Designing a minibinder against a MerR-type helix-turn-helix protein

The target is an HTH merR-type domain-containing protein from Pseudonocardiaceae, and the sequence shown may be only one domain of it.

Target sequence: MRIGELARRAGTTTRALRFYESQGLLEARRSANGYREYGEEDFRLVNEIQTLQAVGFSLEDTRPFVDCLRSGHETGDSCADSIEVYQRKLDEVDACLDQLNAVRASLVAKLARALAPQPGPCVVTDPDITEANDIVVTDPAIAEAKAEAEAEAKAKAEAEAEANDIEES

The binder is an 80-residue minibinder that starts as: SLEEAIEEIIEAARRNPGLGLSPRRLLRRLVAELDRILAAGATDADVRAVRRGIRRLEPYKNPQAIEQLKMFLFDVEESQ

A model of the two together, with the target as the first chain:
């Protein structure tokens, strides 16, 4: 089939197919008339690339799967190099889960502090006040301790933001 | 503009850290901007903006947007 038919069947563009070719992921033969010619194996390779990219693999991550299929295996994940790509992706997923768990733990701690009764050295509590936030704290030592807790939380947030700030440079 | 489309993807990636999947709407907007620039003739400033976009997206592991930007650079090289 020609490049236009391959693109239509695969649900992609001729631009994408030419780019895959430039990256060595797709290889066209020339017909007697000089046109690019593709077979059913090429359609399978393009589908493998697209399936992997749809779940967040990079184009370069697809190379071991493409090479595995070219070696005559039934599936692109039958080869050791493909398994290594899965392992690296799992490590990335685990890192994301760790980051989300850290955010969750921070929110749990912040919520617990917001709901806890605020101790004070000489506070007379009105019986109608039922929540810690209803108590006005005027003690400078408590204000200073709160500022220190906020500075610690800010330093932790800055460490987490610094990990994300690599994204801004 | 191209810079605005790239910035929206980066901002979305910041708000929702994850597996580097971009909202489909934002990807279509990026592709439309890239296609418009290719049709009009890409400038050196456009190429620099795309290369910056690739670097800024790499920490978020956003292969969908990065692939579109790399395909743009490939098309620019082929037209020279």
């Amino acid at each position: 089939m020609r490049i236009g038919e391959l693109a239509r069947r695969a649900g992609t563009t001729t631009r994408a197919l030419r780019f895959y070719e430039s990256q060595g992921l797709l290889e066209a033969r020339r017909s007697a008339n000089g046109y690019r010619e593709y077979g059913e194996e090429d359609f399978r390779l393009v589908n493998e690339i697209q399936t992997l990219q749809a779940v967040g693999f990079s184009l370069e991550d697809t190379r071991p799967f493409v090479d595995c299929l070219r070696s005559g295996h039934e599936t692109g994940d039958s080869c050791a190099d493909s398994i290594e790509v899965y392992q690296r992706k799992l490590d990335e997923v685990d890192a994301c889960l760790d980051q989300l768990n850290a955010v969750r733990a921070s929110l749990v701690a912040k919520l617990a502090r917001a709901l806890a009764p605020q101790p004070g050295p000489c506070v007379v509590t009105d019986p109608d006040i039922t929540e810690a936030n209803d108590i006005v704290v005027t003690d400078p030592a408590i204000a200073e301790a709160k500022a220190e807790a906020e500075a610690e939380a800010k330093a932790k947030a800055e460490a987490e933001a610094e990990a994300n700030d690599i994204e801004e440079s | 503009s191209l810079e605005e489309a790239i910035e929206e993807i980066i901002e979305a990636a910041r708000r929702n850290p994850g597996l580097g999947l971009s909202p489909r709407r934002l990807l279509r907007r990026l592709v439309a901007e890239l296609d418009r620039i290719l049709a009009a003739g890409a400038t050196d400033a456009d190429v620099r903006a795309v290369r910056r976009g690739i670097r800024r997206l790499e920490p978020y592991k956003n292969p969908q947007a990065i692939e579109q930007l790399k395909m743009f650079l490939f098309d620019v090289e082929e037209s020279q």

The site spans three stretches of the target. One is helical and places positively charged R15 and R18 beside A16, F19 and S22. Another runs from Q53 to L59 through a short loop, and the last is a helical surface that includes K89, E92, V93, C96 and Q99.

At the start, the binder makes most of its contacts through helix 4, using P63, E67, M71, F74, D75 and E78, with further contacts from loop residues L19 and K61 and from D35 in helix 2. Each variant is made from, and compared with, the best design so far, called the parent sequence. All structures and binding outcomes here are computed, not measured.

1. Does K70→E, in binder helix 4, strengthen binding to the target? Result: No, predicted binding stays about the same, and the parent sequence is kept. K70 only grazes target F19, while E70 rests against it. Neither the closer contact nor the reversed charge appears to matter much here.

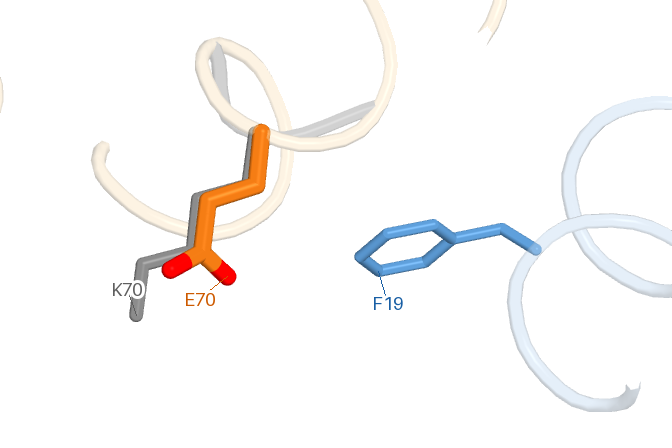
Binder K70→E beside target F19, with the old side chain in gray, the new one in orange and the target residue in blue. Here and below, any dashes link polar atoms that lie close in one sampled model; the text goes by what most predictions agree on, which may be fewer bonds.

2. Where does the D35→E variant, altered in helix 2, stand relative to the parent sequence? Result: Level with it in predicted binding, so D35 stays. The aspartate forms a salt bridge with target R15, whereas the longer glutamate hardly touches that residue. The bridge is lost at no evident cost, which suggests that it contributes little.

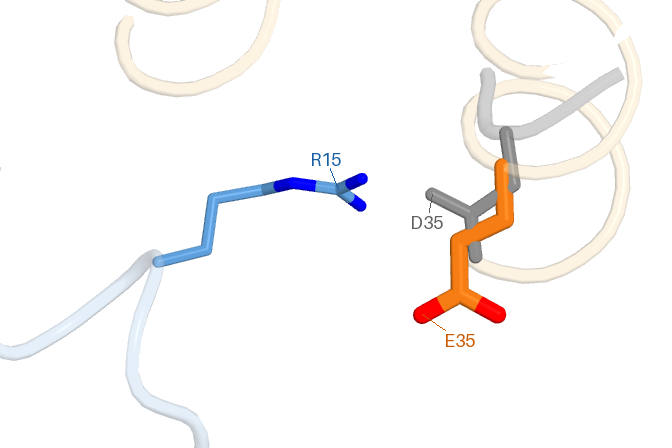
Binder D35→E beside target R15.

3. Do R14→Y in helix 1, P17→E in the following loop and K70→I in helix 4 give the binder better affinity? Result: No, predicted affinity is poorer, and the set is dropped. In the parent sequence, R14 and P17 have no consistent target contact, and K70 only brushes target F19. The variant cannot be placed reliably on the target, so contacts do not reveal which substitution is responsible.

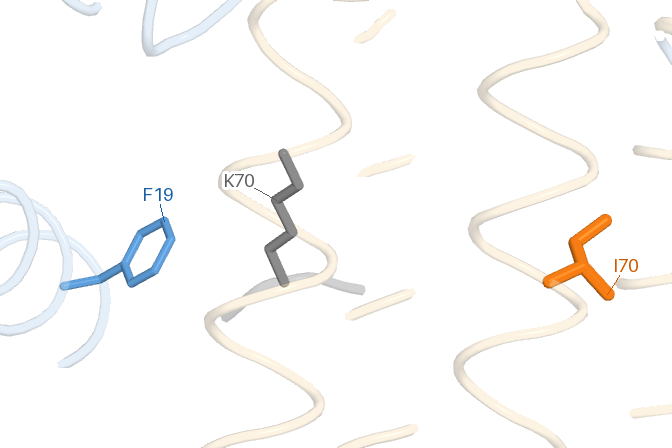
Binder K70→I near target F19, with the variant laid onto the earlier design's pose.

4. What is the likely effect of the loop substitutions L19→I and L21→R together with F74→A in helix 4? Result: Likely a loss in binding, and the parent sequence stands. Beforehand, binder L19 lies against target V93, L21 skims target A54, V55 and G56, and F74 covers target R18, F19 and S22. The variant has no dependable modelled position. Removing the aromatic ring is a plausible cause, but that change is not tested alone.

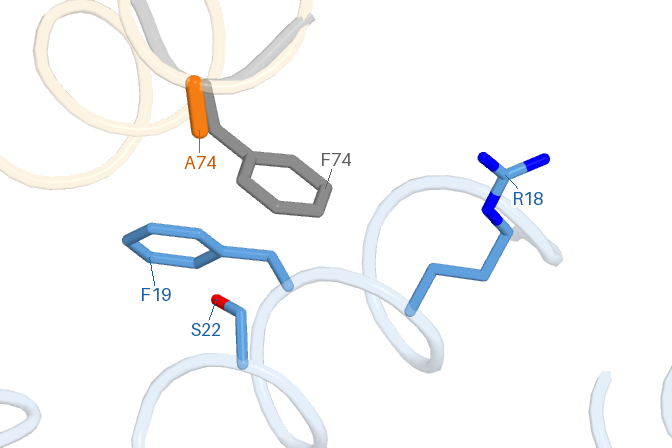
Binder F74→A near target R18, F19 and S22, with the variant laid onto the earlier design's pose.

5. Does E67→H, in helix 4, strengthen binding? Result: Yes, it is predicted to, and H67 enters the parent sequence. E67 hydrogen-bonds to target Q53, while H67 packs against both Q53 and F19 of the target. A ring with polar nitrogens probably suits a spot that lies between an amide and an aromatic side chain.

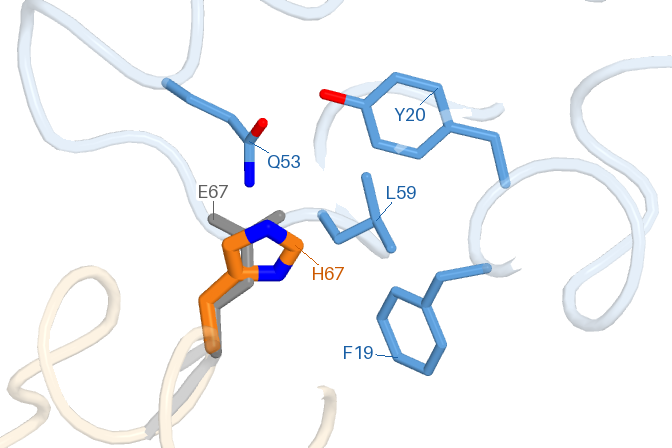
Binder E67→H among target F19, Y20, Q53 and L59, with the old binder laid onto the new pose.

6. Where does the loop variant L19→A stand relative to the parent sequence? Result: Ahead in predicted binding, and A19 is carried forward. In the current parent sequence, L19 leans on target C96. A19 instead sits against target V93 and makes a backbone hydrogen bond to target K89. The smaller side chain may let the binder's main chain settle closer to this helix.

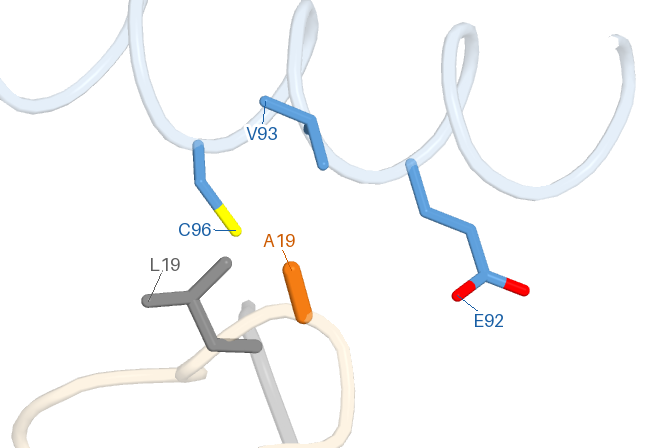
Binder L19→A near target E92, V93 and C96.

7. Does P17→N, in the same loop, give better affinity than the parent sequence has? Result: No, computed affinity is poorer, and P17 stays. The proline lightly touches target C96 and Q99, while the asparagine grazes only Q99. Binder L21 also loses its packing against target V55, so proline's rigid backbone may help hold the loop in shape.

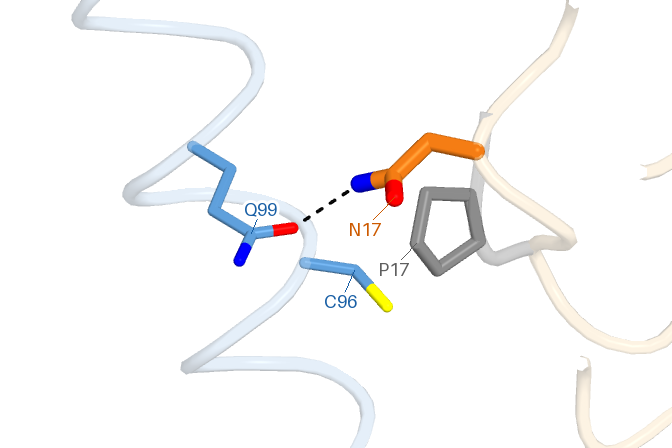
Binder P17→N near target C96 and Q99.

8. What is the likely effect of Q64→P in helix 4? Result: A predicted loss in binding, so Q64 is retained. The glutamine hydrogen-bonds to the backbone of target Q53, whereas proline has no donor and makes no lasting contact. Binder K61 gains packing against target E92, but binder L21 loses its hold on target V55. The missing hydrogen bond is probably part of the cost.

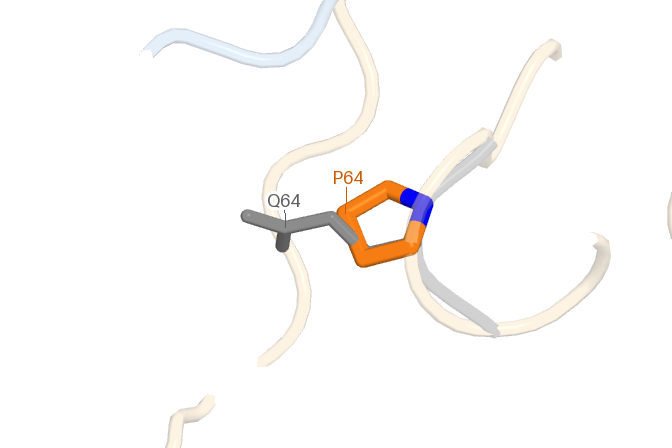
Binder Q64→P, with the old binder laid onto the new pose and no target residue close enough to draw.

9. Does M71→Y, in helix 4, strengthen binding? Result: No, predicted binding gets far weaker, and M71 stays. The methionine nestles against target R15, A16 and F19, while the tyrosine variant has no reliably modelled arrangement. A flexible, unbranched side chain may fit a space that cannot take a bulky, rigid ring.

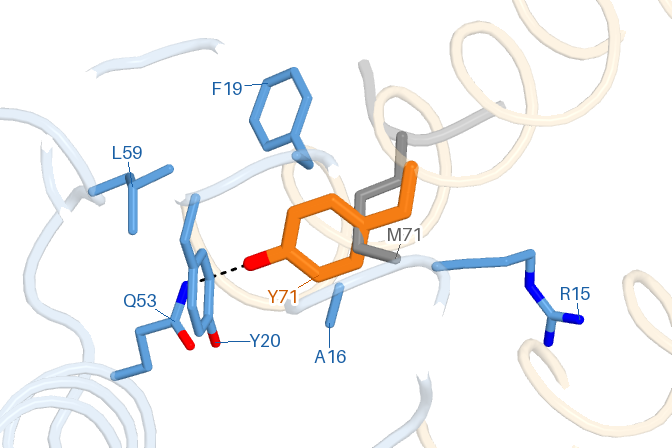
Binder M71→Y among target R15, A16, F19, Y20, Q53 and L59.

10. Where does the helix 4 variant D75→E stand relative to the parent sequence? Result: Ahead in computed binding, and E75 is adopted. In the parent sequence, D75 rests against target R15, while E75 forms a salt bridge with target R18. The charge is unchanged, so the benefit plausibly comes from the reach of one extra methylene group.

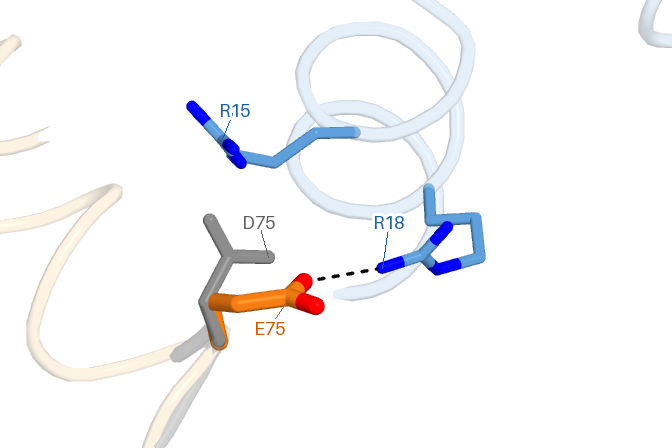
Binder D75→E beside target R15 and R18.

11. Do F74→G, E75→Y and E78→S, all in helix 4, give better affinity? Result: No, predicted affinity is far poorer, and none is kept. The set removes the ring that lies on target R18, F19 and S22, along with both carboxylates that pair with R18. No trustworthy complex emerges. Lost packing, lost charge pairing and a helix loosened by glycine could all contribute.

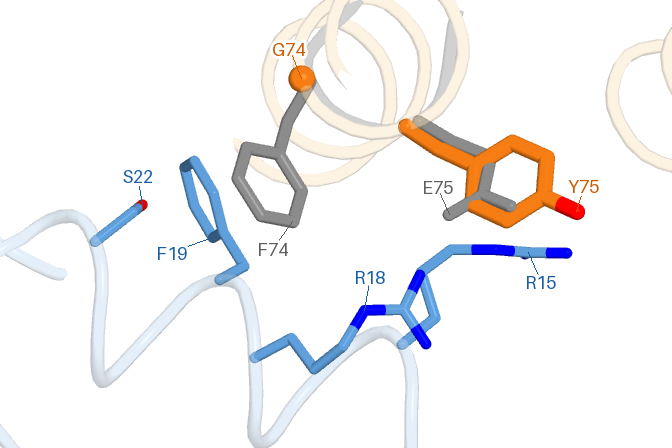
Binder E75→Y and F74→G near target R15, R18, F19 and S22, with the variant laid onto the earlier design's pose.

12. What is the likely effect of L21→R in the loop, R24→E in helix 2 and P63→A in helix 4? Result: A predicted gain in binding, and all three join the parent sequence. L21 packs against target V55 and G56, while R21 keeps the V55 contact and hydrogen-bonds to the backbone of target A54. P63 lies against target F57 and S58, and A63 retains only S58. Binder position 24 has no stable contact either way, and binder H67 gains packing against target L59. Arginine's long stem and donor tip seem to suit the target here, though the gain cannot be assigned to one substitution.

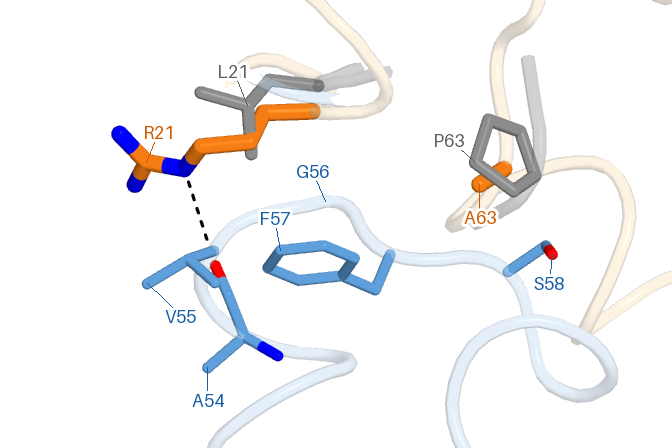
Binder L21→R and P63→A beside target A54, V55, G56, F57 and S58.

13. Does S1→G, at the binder's N-terminus, strengthen binding? Result: No, modelled binding stays about the same, and S1 remains. Neither residue makes a sustained contact with the target, which fits the lack of effect.

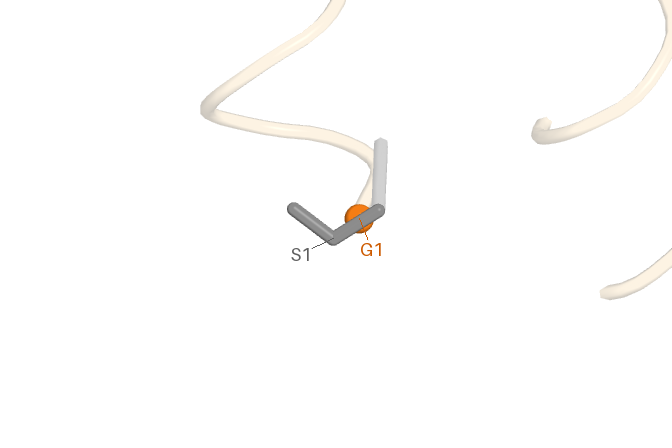
Binder S1→G, with no target residue close enough to draw.

14. Where does the loop variant R21→N stand relative to the parent sequence? Result: Behind in predicted binding, so R21 stays. The shorter asparagine only skims target A54, V55 and G56, giving up arginine's hydrogen bond and packing. Binder A19 also loses its contacts with target K89 and V93, and binder Q64 loses its bond to the backbone of target Q53. Arginine's reach may therefore help seat the surrounding interface.

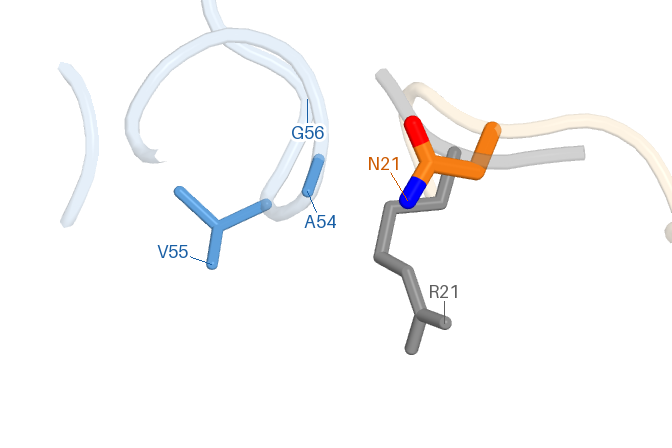
Binder R21→N beside target A54, V55 and G56.

15. Do R15→M in binder helix 1, P17→Q in the loop and H67→A in helix 4 give better affinity? Result: No, computed affinity is far poorer, and the parent sequence is kept. Binder position 15 has no regular target contact before or after. P17 by now packs against target C96 and Q99, which Q17 merely brushes. H67 lies against target F19, Q53 and L59 and hydrogen-bonds to Q53, whereas A67 scarcely reaches F19 and Q53. Binder M71 gains contact with target R15, but the losses at positions 17 and 67 probably outweigh it, in unknown shares.

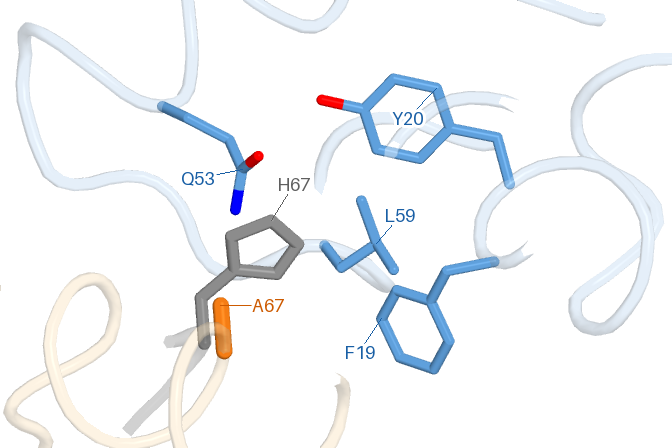
Binder H67→A among target F19, Y20, Q53 and L59.

16. What is the likely effect of P17→G and R21→E in the loop, with F74→M in helix 4? Result: A large predicted loss in binding, and the set is discarded. In the parent sequence, P17 meets target C96 and Q99, R21 meets target A54 and V55, and F74 meets target R18, F19 and S22. The variant's placement is too uncertain to read contacts from. A floppier loop, the loss of arginine's donors and the missing ring are all possible causes.

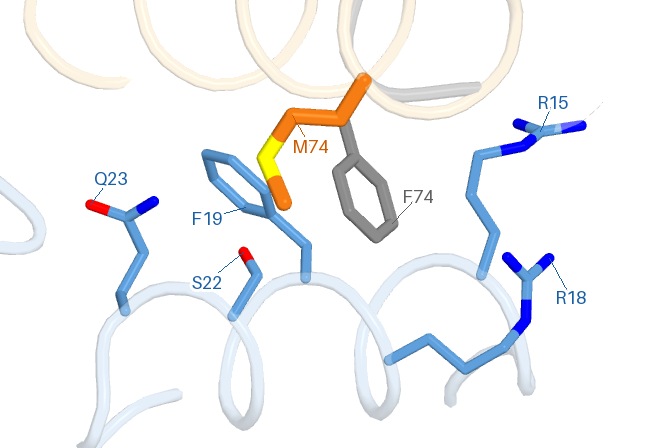
Binder F74→M near target R15, R18, F19, S22 and Q23, with the variant laid onto the earlier design's pose.

17. Does G20→D, in the loop, strengthen binding? Result: No, predicted binding gets far weaker, and G20 stays. The glycine just touches target G56 and K89, while the aspartate forms a salt bridge with K89. However, binder A19 loses its hydrogen bond to target K89 and its packing against target V93, and binder R21 stops packing against target V55. The new side chain appears to disturb the loop at a cost that the bridge cannot repay.

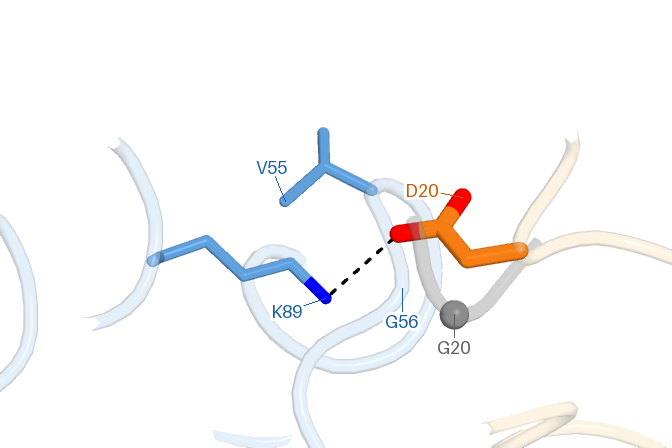
Binder G20→D near target V55, G56 and K89.

The best design overall is variant 12, which carries L19→A, L21→R, R24→E, P63→A, E67→H and D75→E. It is predicted to bind far better than the starting design, and its interface is modelled with confidence.

Final sequence: SLEEAIEEIIEAARRNPGAGRSPERLLRRLVAELDRILAAGATDADVRAVRRGIRRLEPYKNAQAIHQLKMFLFEVEESQ

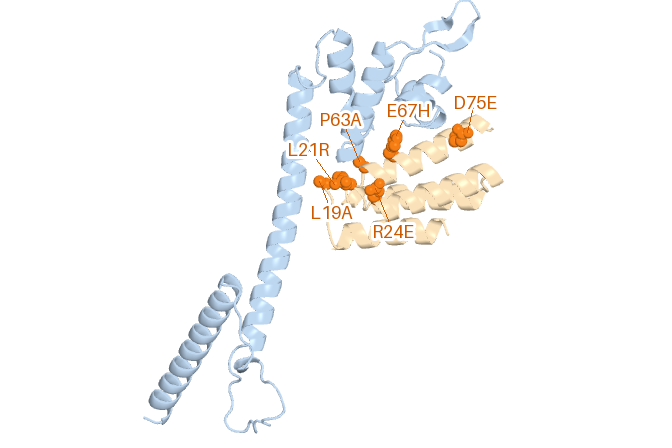
The whole final complex, with the target in pale blue, the binder in pale orange and the side chains that differ from the start as orange spheres.

The predictions favor a binder whose helix 4 surrounds target F19 with a polar ring at position 67, a flexible hydrophobic side chain at 71 and probably an aromatic ring at 74, although F74 is only ever changed alongside other residues. Binder E75 and E78 pair with target R18, and glutamate is preferred to aspartate at 75. Binder position 64 appears to need a hydrogen-bond donor such as glutamine for the backbone of target Q53 and A54.

In the binder's loop, the predictions favor proline at 17 against target C96 and Q99, a small alanine at 19 beside target K89 and V93, glycine at 20, and a long donor such as arginine at 21 to reach target A54 and V55. The single substitutions tried at binder positions 1, 35 and 70 make little difference. The changes to avoid, by these predictions, are tyrosine at 71, proline at 64, asparagine at 17 or 21, sets that strip helix 4 of its rings and acids, and aspartate at 20, whose new salt bridge comes with the loss of neighboring contacts.